Tuning a nanobody against a Pseudomonas DUF4334 protein

The surface of interest on the target, a DUF4334 domain-containing protein from Pseudomonas, consists of two stretches of beta strand and a nearby loop. The binder that covers it is a nanobody of 124 residues, with three binding loops called CDR1, CDR2 and CDR3. All structures and binding effects described here are computed, and none is measured in a laboratory.

Target sequence: MMQTLHSLSLSQLLARYRQLPAAEQLIGCWRAEFIGPWWLRGSAGPSIALSGMPGWYGKRFVDAQAAVNLRRRGGQLLELLPMRYSAQPSWLDGQPCVALDYGQATRRPWRWVRDELRQLDPQHCLCLTFVDLPGLRRLGFPFLLVREA

Starting nanobody: QVQLQESGGGLVQAGGSLRLSCTTSGFTSIFSAVSWFRQAPGEEREFVGAILANGIYTDYADSVKGRFTISRDNAKNTFYLQMNSLKTEDTAVYYCAKTKYSASSREHWRPEYWGQGTQVTVSS

Folding the sequences together gives this model.
């Protein structure tokens, strides 16, 4: 599965996402992995670092409504950029998914960021990041969340 | 403990309107939902529509789309089926069901618990 996801085009990853069930049982820590074409994977880390999350590690789902990002610094995971999550119609296909947003009070560019996720299996979610700007709401940037504990 | 109570059924003339209510509690998932099904005599239960418990997403069977509306009361854990432009073929026992959304199944709205049903009769 993981090897197949790394070999898929963006178009194929979006097609896969459309077929996945809504994610469940999210509470806990999840490590992020970039997936898709090498050029997308190679540019994702630097882009996130320049946006204010250098060393982005993943996400922790705190309770039924709240999540935080995790960044690695000096062997420790630090929490930052809290999010709210809920069941929402996907921007890609209009069907329910788990969506995360940062709220209007969050600094740029994060106030424009929305993540969605669907379940690959009990340990993995396929995720898409969207930007709420004209022309960009349908361009989903993929990543994987891997459950840690 | 999941509890469901339906009300609001009755007799109505074709072209008329009726509102059914379903009171429930105990949602355990962000994908918990309330759905409506109906069953005419000699037929299987058929999906009518559903609403996520948070109220943000609704879905309807093609046969009722545009005529029926599902909504909720934020304060009372009450879900409504507003039926407009009723036809004689809408005559059935209407069931409220506590359901869960699943994108991977052929039926996206899977009932977990059923109410007792309320009769709706549409006369010509």
């Amino acid at each position: 599965m993981m090897q197949t996801l790394h070999s898929l085009s963006l178009s194929q990853l979006l097609a896969r996402y459309r077929q996945l069930p809504a994610a469940e049982q999210l509470i806990g820590c999840w490590r992020a992995e970039f997936i898709g074409p090498w050029w997308l994977r190679g540019s994702a880390g630097p882009s996130i670092a320049l946006s204010g999350m250098p060393g982005w590690y993943g996400k922790r789902f705190v309770d039924a409504q709240a999540a935080v990002n995790l960044r690695r610094r000096g062997g420790q995971l630090l929490e930052l950029l809290p999010m709210r999550y809920s069941a929402q119609p996907s921007w890609l296909d209009g069907q329910p998914c788990v969506a995360l947003d940062y709220g209007q009070a969050t600094r740029r560019p994060w106030r424009w960021v929305r993540d969605e996720l669907r379940q690959l299996d009990p340990q993995h979610c396929l995720c898409l990041t969207f930007v709420d700007l004209p022309g960009l709401r349908r361009l989903g940037f993929p990543f994987l969340l891997v459950r840690e504990a | 403990q999941v509890q469901l109570q339906e009300s609001g059924g009755g007799l109505v003339q074709a072209g008329g309107s009726l509102r059914l209510s379903c009171t429930t509690s105990g949602f355990t998932s962000i994908f918990s939902a309330v759905s409506w099904f109906r069953q005419a005599p000699g037929e299987e239960r058929e999906f009518v529509g559903a609403i996520l418990a948070n109220g943000i997403y609704t879905d309807y069977a093609d046969s009722v789309k545009g005529r029926f509306t599902i909504s909720r009361d934020n304060a009372k854990n009450t879900f409504y089926l507003q039926m407009n432009s009723l036809k004689t073929e809408d005559t059935a026992v209407y069931y409220c069901a506590k359901t869960k959304y699943s994108a991977s199944s052929r039926e996206h709205w899977r009932p977990e618990y059923w109410g007792q049903g309320t009769q709706v009769t549409v006369s010509s």

Residues are numbered sequentially along each chain, without an antibody numbering scheme. Each step makes one or two substitutions in the nanobody and compares the result with the running best, which at first is the starting design.

Step 1 makes Y101H in CDR3. The starting design has no reliable predicted placement on the target, so the partners of Y101 are unknown. Incorporating Y101H is expected to reduce affinity. The variant, with its smaller and more polar ring, cannot be placed reliably either, so no contact explains the loss.

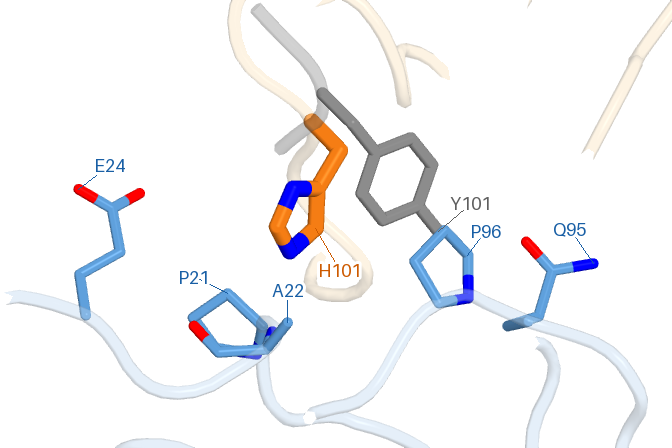
Y101H, with the old side chain in gray, the new one in orange, and target residues P21, A22, E24, Q95 and P96 in blue. The close-ups each come from a single predicted structure, whose polar contacts are dashed; the description keeps to bonds found in a majority of the models.

Step 2 makes I56W in CDR2, replacing a branched side chain of unknown contacts with the largest aromatic one. The computed change in binding is a decrease. The placement stays uncertain, though one possibility is that this position has little room for bulk.

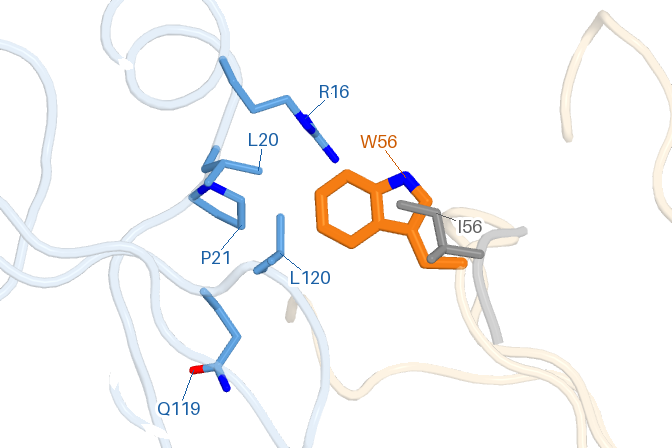
I56W, with the earlier binder overlaid on the variant's pose, beside target residues R16, L20, P21, Q119 and L120.

Step 3 pairs Y57K in CDR2 with A103L in CDR3, again with no dependable contacts for the old residues. With these substitutions, predicted affinity falls. The complex remains ill defined, and the effect of trading a ring for a charge cannot be separated from that of enlarging the alanine.

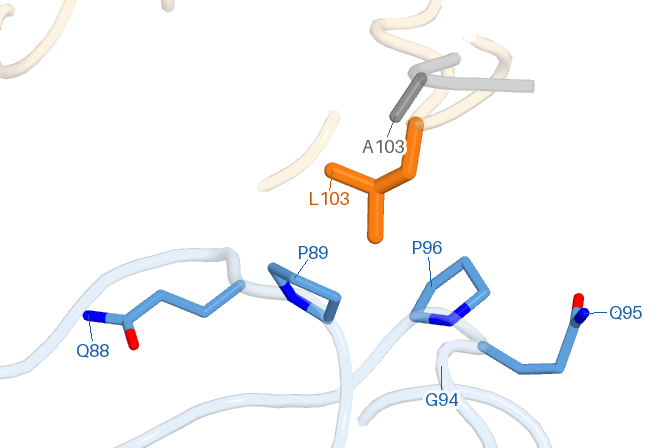
A103L, with the earlier binder overlaid, beside target residues Q88, P89, G94, Q95 and P96.

Step 4 combines A103M and S104F, turning two small CDR3 residues with undetermined partners into large hydrophobic ones. According to the prediction, the pair makes the binder worse at holding the target. No convincing arrangement emerges, a reminder that hydrophobic bulk generally helps only where it has a matching surface.

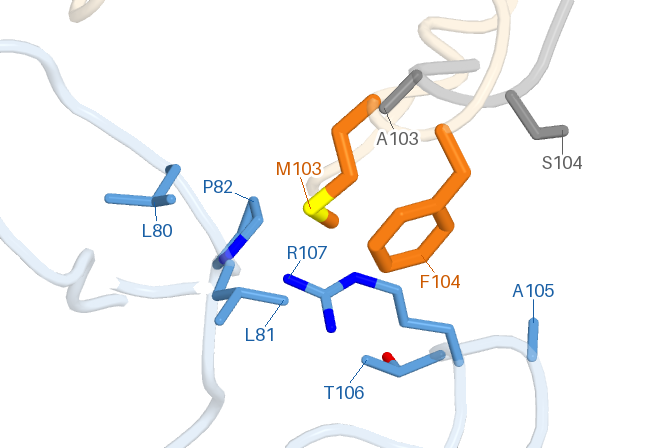
A103M and S104F, with the earlier binder overlaid, beside target residues L80 to P82 and A105 to R107.

Step 5 joins N54L in CDR2 with K100N in CDR3, replacing an amide and a positive charge whose contacts cannot be assigned. The predicted outcome is a loss of affinity. No trustworthy structure is available to explain it, and the starting design remains the running best.

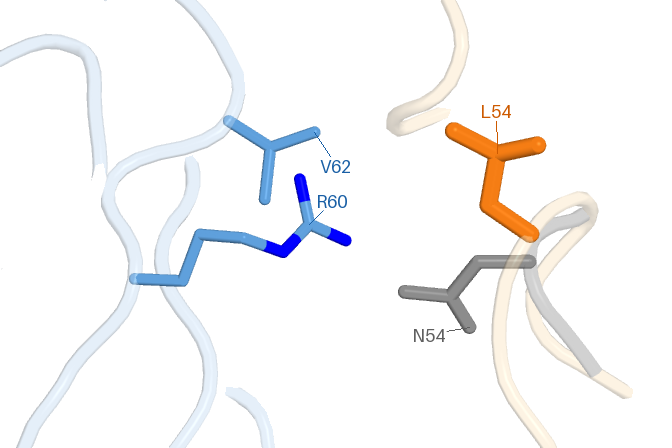
N54L, with the earlier binder overlaid, beside target residues R60 and V62.

Step 6 makes I56S, exchanging the CDR2 isoleucine, still without known partners, for a small polar residue. When it is tried, modelled binding rises sharply, and the variant becomes the running best.

The nanobody now settles into a well-defined position. Its S56 forms a hydrogen bond to the backbone of target A87 and rests against target Q88. A short side chain with a hydroxyl can approach a strand's backbone closely, whereas isoleucine and tryptophan probably crowd it.

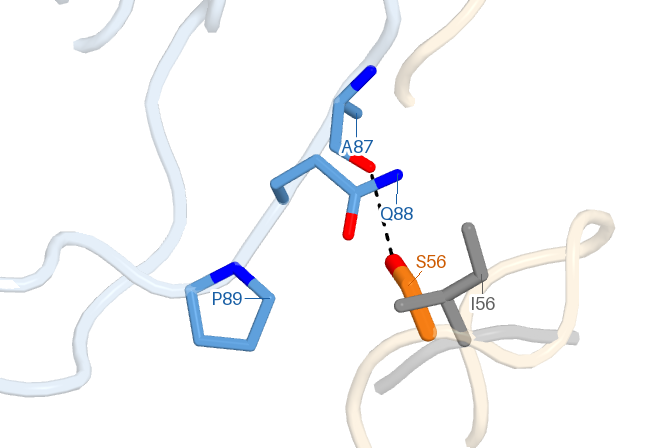
I56S with target residues A87, Q88 and P89.

Step 7 makes Y57N in CDR2, on the design that now carries S56. Y57 lies against target P89, Q95 and P96, and also forms a hydrogen bond to Q95. Incorporating Y57N is predicted to reduce affinity greatly. The defined placement disappears. Asparagine can form hydrogen bonds but lacks a broad ring, which suggests that covering the two prolines is what matters.

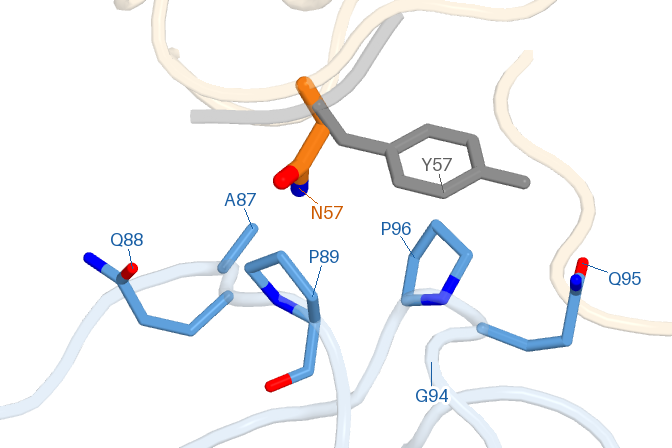
Y57N, overlaid on the earlier pose, with target residues including P89, Q95 and P96.

Step 8 makes S56H, replacing the serine that bonds to the backbone of target A87 and touches Q88. The computed change in binding is a large decrease. The variant has no dependable position. Histidine is polar, yet like isoleucine and tryptophan it fares worse than serine, so small size seems important here.

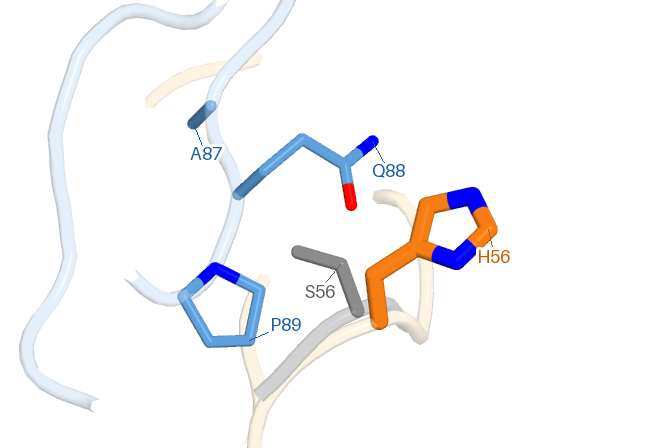
S56H, overlaid on the earlier pose, with target residues A87, Q88 and P89.

Step 9 makes Y57L, putting an aliphatic side chain where the tyrosine meets target P89, Q95 and P96. With this substitution, predicted affinity falls steeply. No firm contacts can be assigned to the leucine. Hydrophobicity alone appears insufficient, perhaps because a flat aromatic face fits against proline rings better than a branched chain does.

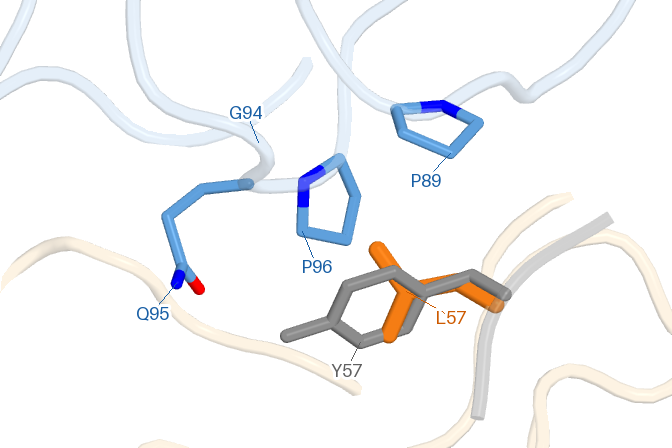
Y57L with target residues P89, G94, Q95 and P96.

Step 10 combines I30V and F31L in CDR1. I30 lies along target Y85, S86 and A87, while F31 nestles among target A22, A87, P96, C97 and V98. According to the prediction, the pair makes the binder much worse at holding the target. The placement becomes uncertain. Both side chains shrink, which plausibly leaves gaps where the strands and loop meet, but neither substitution can be blamed alone.

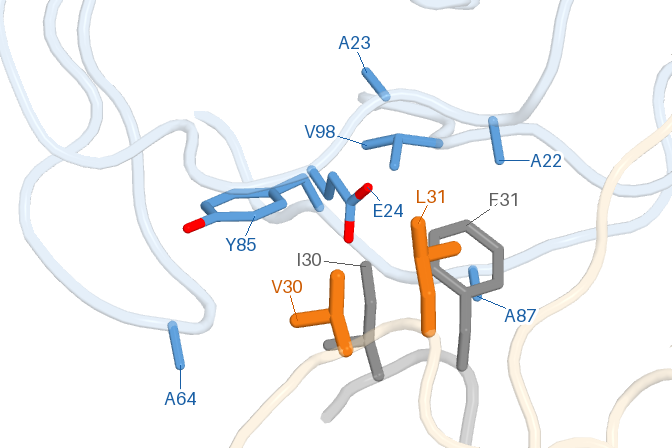
I30V and F31L with target residues including A22, Y85, A87 and V98.

Step 11 makes Y101I in CDR3, where the tyrosine leans on target P96. The predicted outcome is a large loss of affinity. The model can no longer position the nanobody with confidence. Since histidine also fares worse here, the proline may favor a large aromatic side chain over a smaller ring or a branched chain.

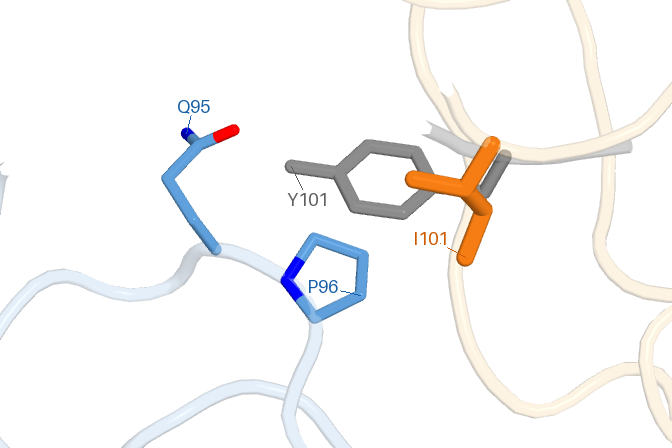
Y101I, overlaid on the earlier pose, with target residues Q95 and P96.

Step 12 pairs L52V in CDR2 with Y101F in CDR3, changing two residues that both touch target P96. When they are tried, modelled binding drops sharply. The new contacts are uncertain. Valine may be too short to reach the proline, the tyrosine hydroxyl may matter in a way the contacts do not reveal, or both. Even conservative substitutions can be costly in a closely packed spot.

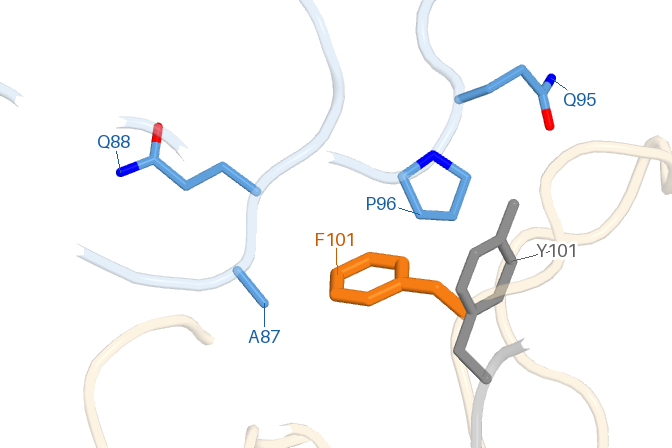
Y101F with target residues A87, Q88, Q95 and P96.

Step 13 makes H108E, placing a negative charge at a CDR3 position where histidine has no consistent contact with the target. Incorporating H108E is expected to reduce affinity greatly. The complex loses its clear arrangement, although no lost histidine contact accounts for this. The charge may be unwelcome near the target or may disturb the loop. The running best still carries only I56S.

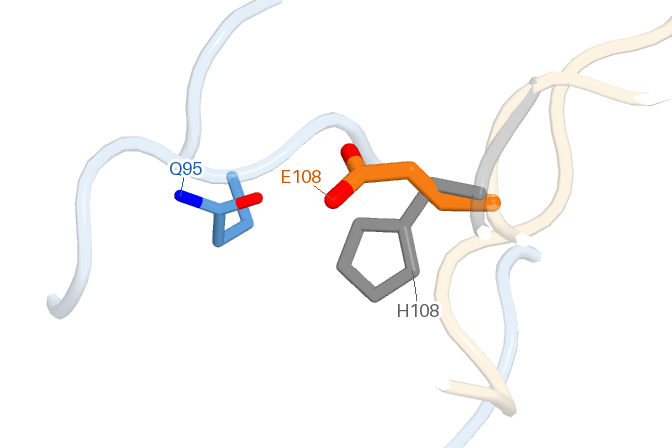
H108E, overlaid on the earlier pose, with target residue Q95.

Step 14 combines I30M in CDR1 with Y57F in CDR2. I30 touches target Y85, S86 and A87, and Y57 covers target P89, Q95 and P96 with a hydrogen bond to Q95. The computed change in binding is an increase, and both substitutions join I56S in the running best.

M30 keeps the isoleucine's partners and also reaches target V98, as suits a longer, more flexible hydrophobic chain. F57 gives up the hydrogen bond but keeps the ring's packing, which supports the idea that the ring is the important part. The added contact may explain the gain, but neither substitution is tested alone.

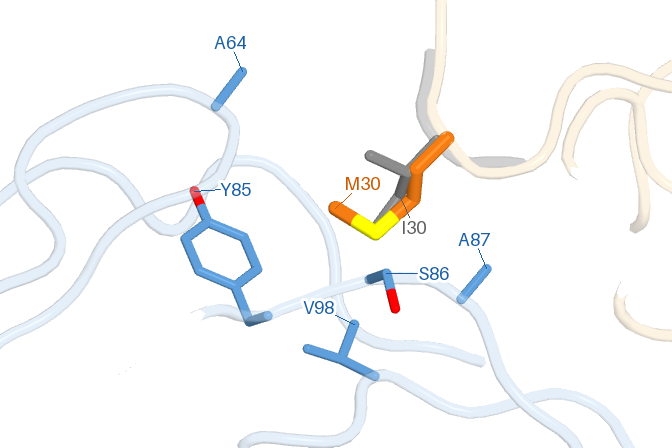
I30M with target residues A64, Y85, S86, A87 and V98.

Step 15 makes H108R in CDR3, replacing the histidine, which still has no lasting target contact, with a long, positively charged side chain. According to the prediction, H108R makes the binder better at holding the target, and it enters the running best.

R108 forms a hydrogen bond to target Q95. Arginine's reach and its several hydrogen bond donors probably allow this, whereas histidine is shorter and charged glutamate has no side-chain donor.

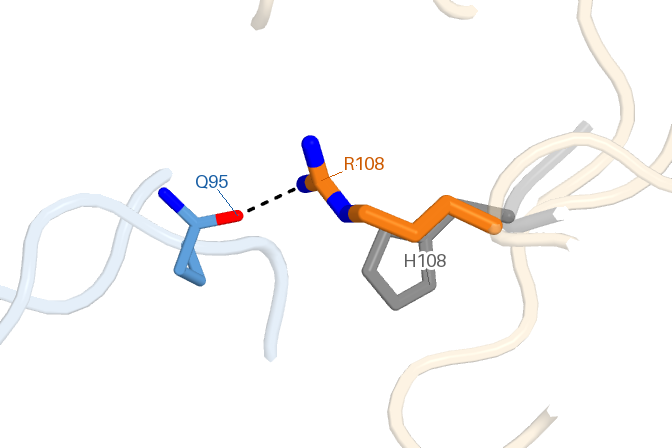
H108R with target residue Q95.

The best design overall carries I30M, I56S, Y57F and H108R. It is predicted to bind far better than the starting nanobody, and its interface is modelled with confidence.

Final nanobody: QVQLQESGGGLVQAGGSLRLSCTTSGFTSMFSAVSWFRQAPGEEREFVGAILANGSFTDYADSVKGRFTISRDNAKNTFYLQMNSLKTEDTAVYYCAKTKYSASSRERWRPEYWGQGTQVTVSS

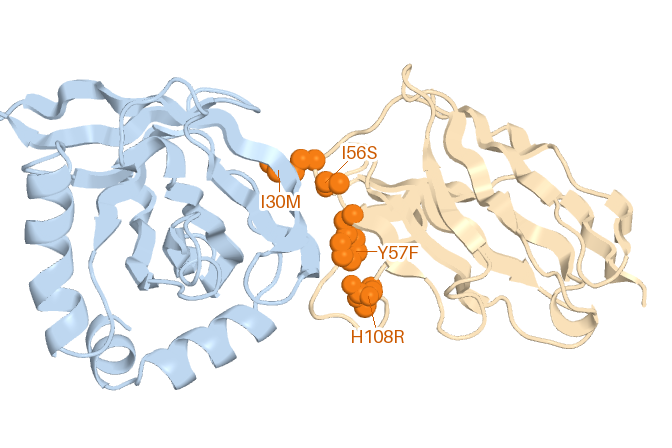
The whole final complex, with the target in pale blue, the binder in pale orange, and the side chains that differ from the start as orange spheres.

On this target, the predictions favor a binder that surrounds target P96 with aromatic and hydrophobic side chains, here F31, L52, F57 and Y101. Binder M30 extends that packing to target Y85, S86, A87 and V98, and binder A103 rests on target P21. Polar contacts complete the interface: binder N54 and S56 form hydrogen bonds to the backbone of target A87, binder K100 makes a salt bridge with target E24, and binder R108 bonds to target Q95.

The clearest predicted preferences in the binder are a small hydrogen-bonding residue at 56, an aromatic ring at 57, tyrosine at 101 and a long hydrogen bond donor at 108. The predictions disfavor bulk at 56, nonaromatic residues at 57, histidine or isoleucine at 101, and glutamate at 108. Less directly, because the evidence comes from paired substitutions, they also argue against shortening the hydrophobic residues at 30, 31 and 52, enlarging 103 and 104, or giving up the polar groups of N54 and K100.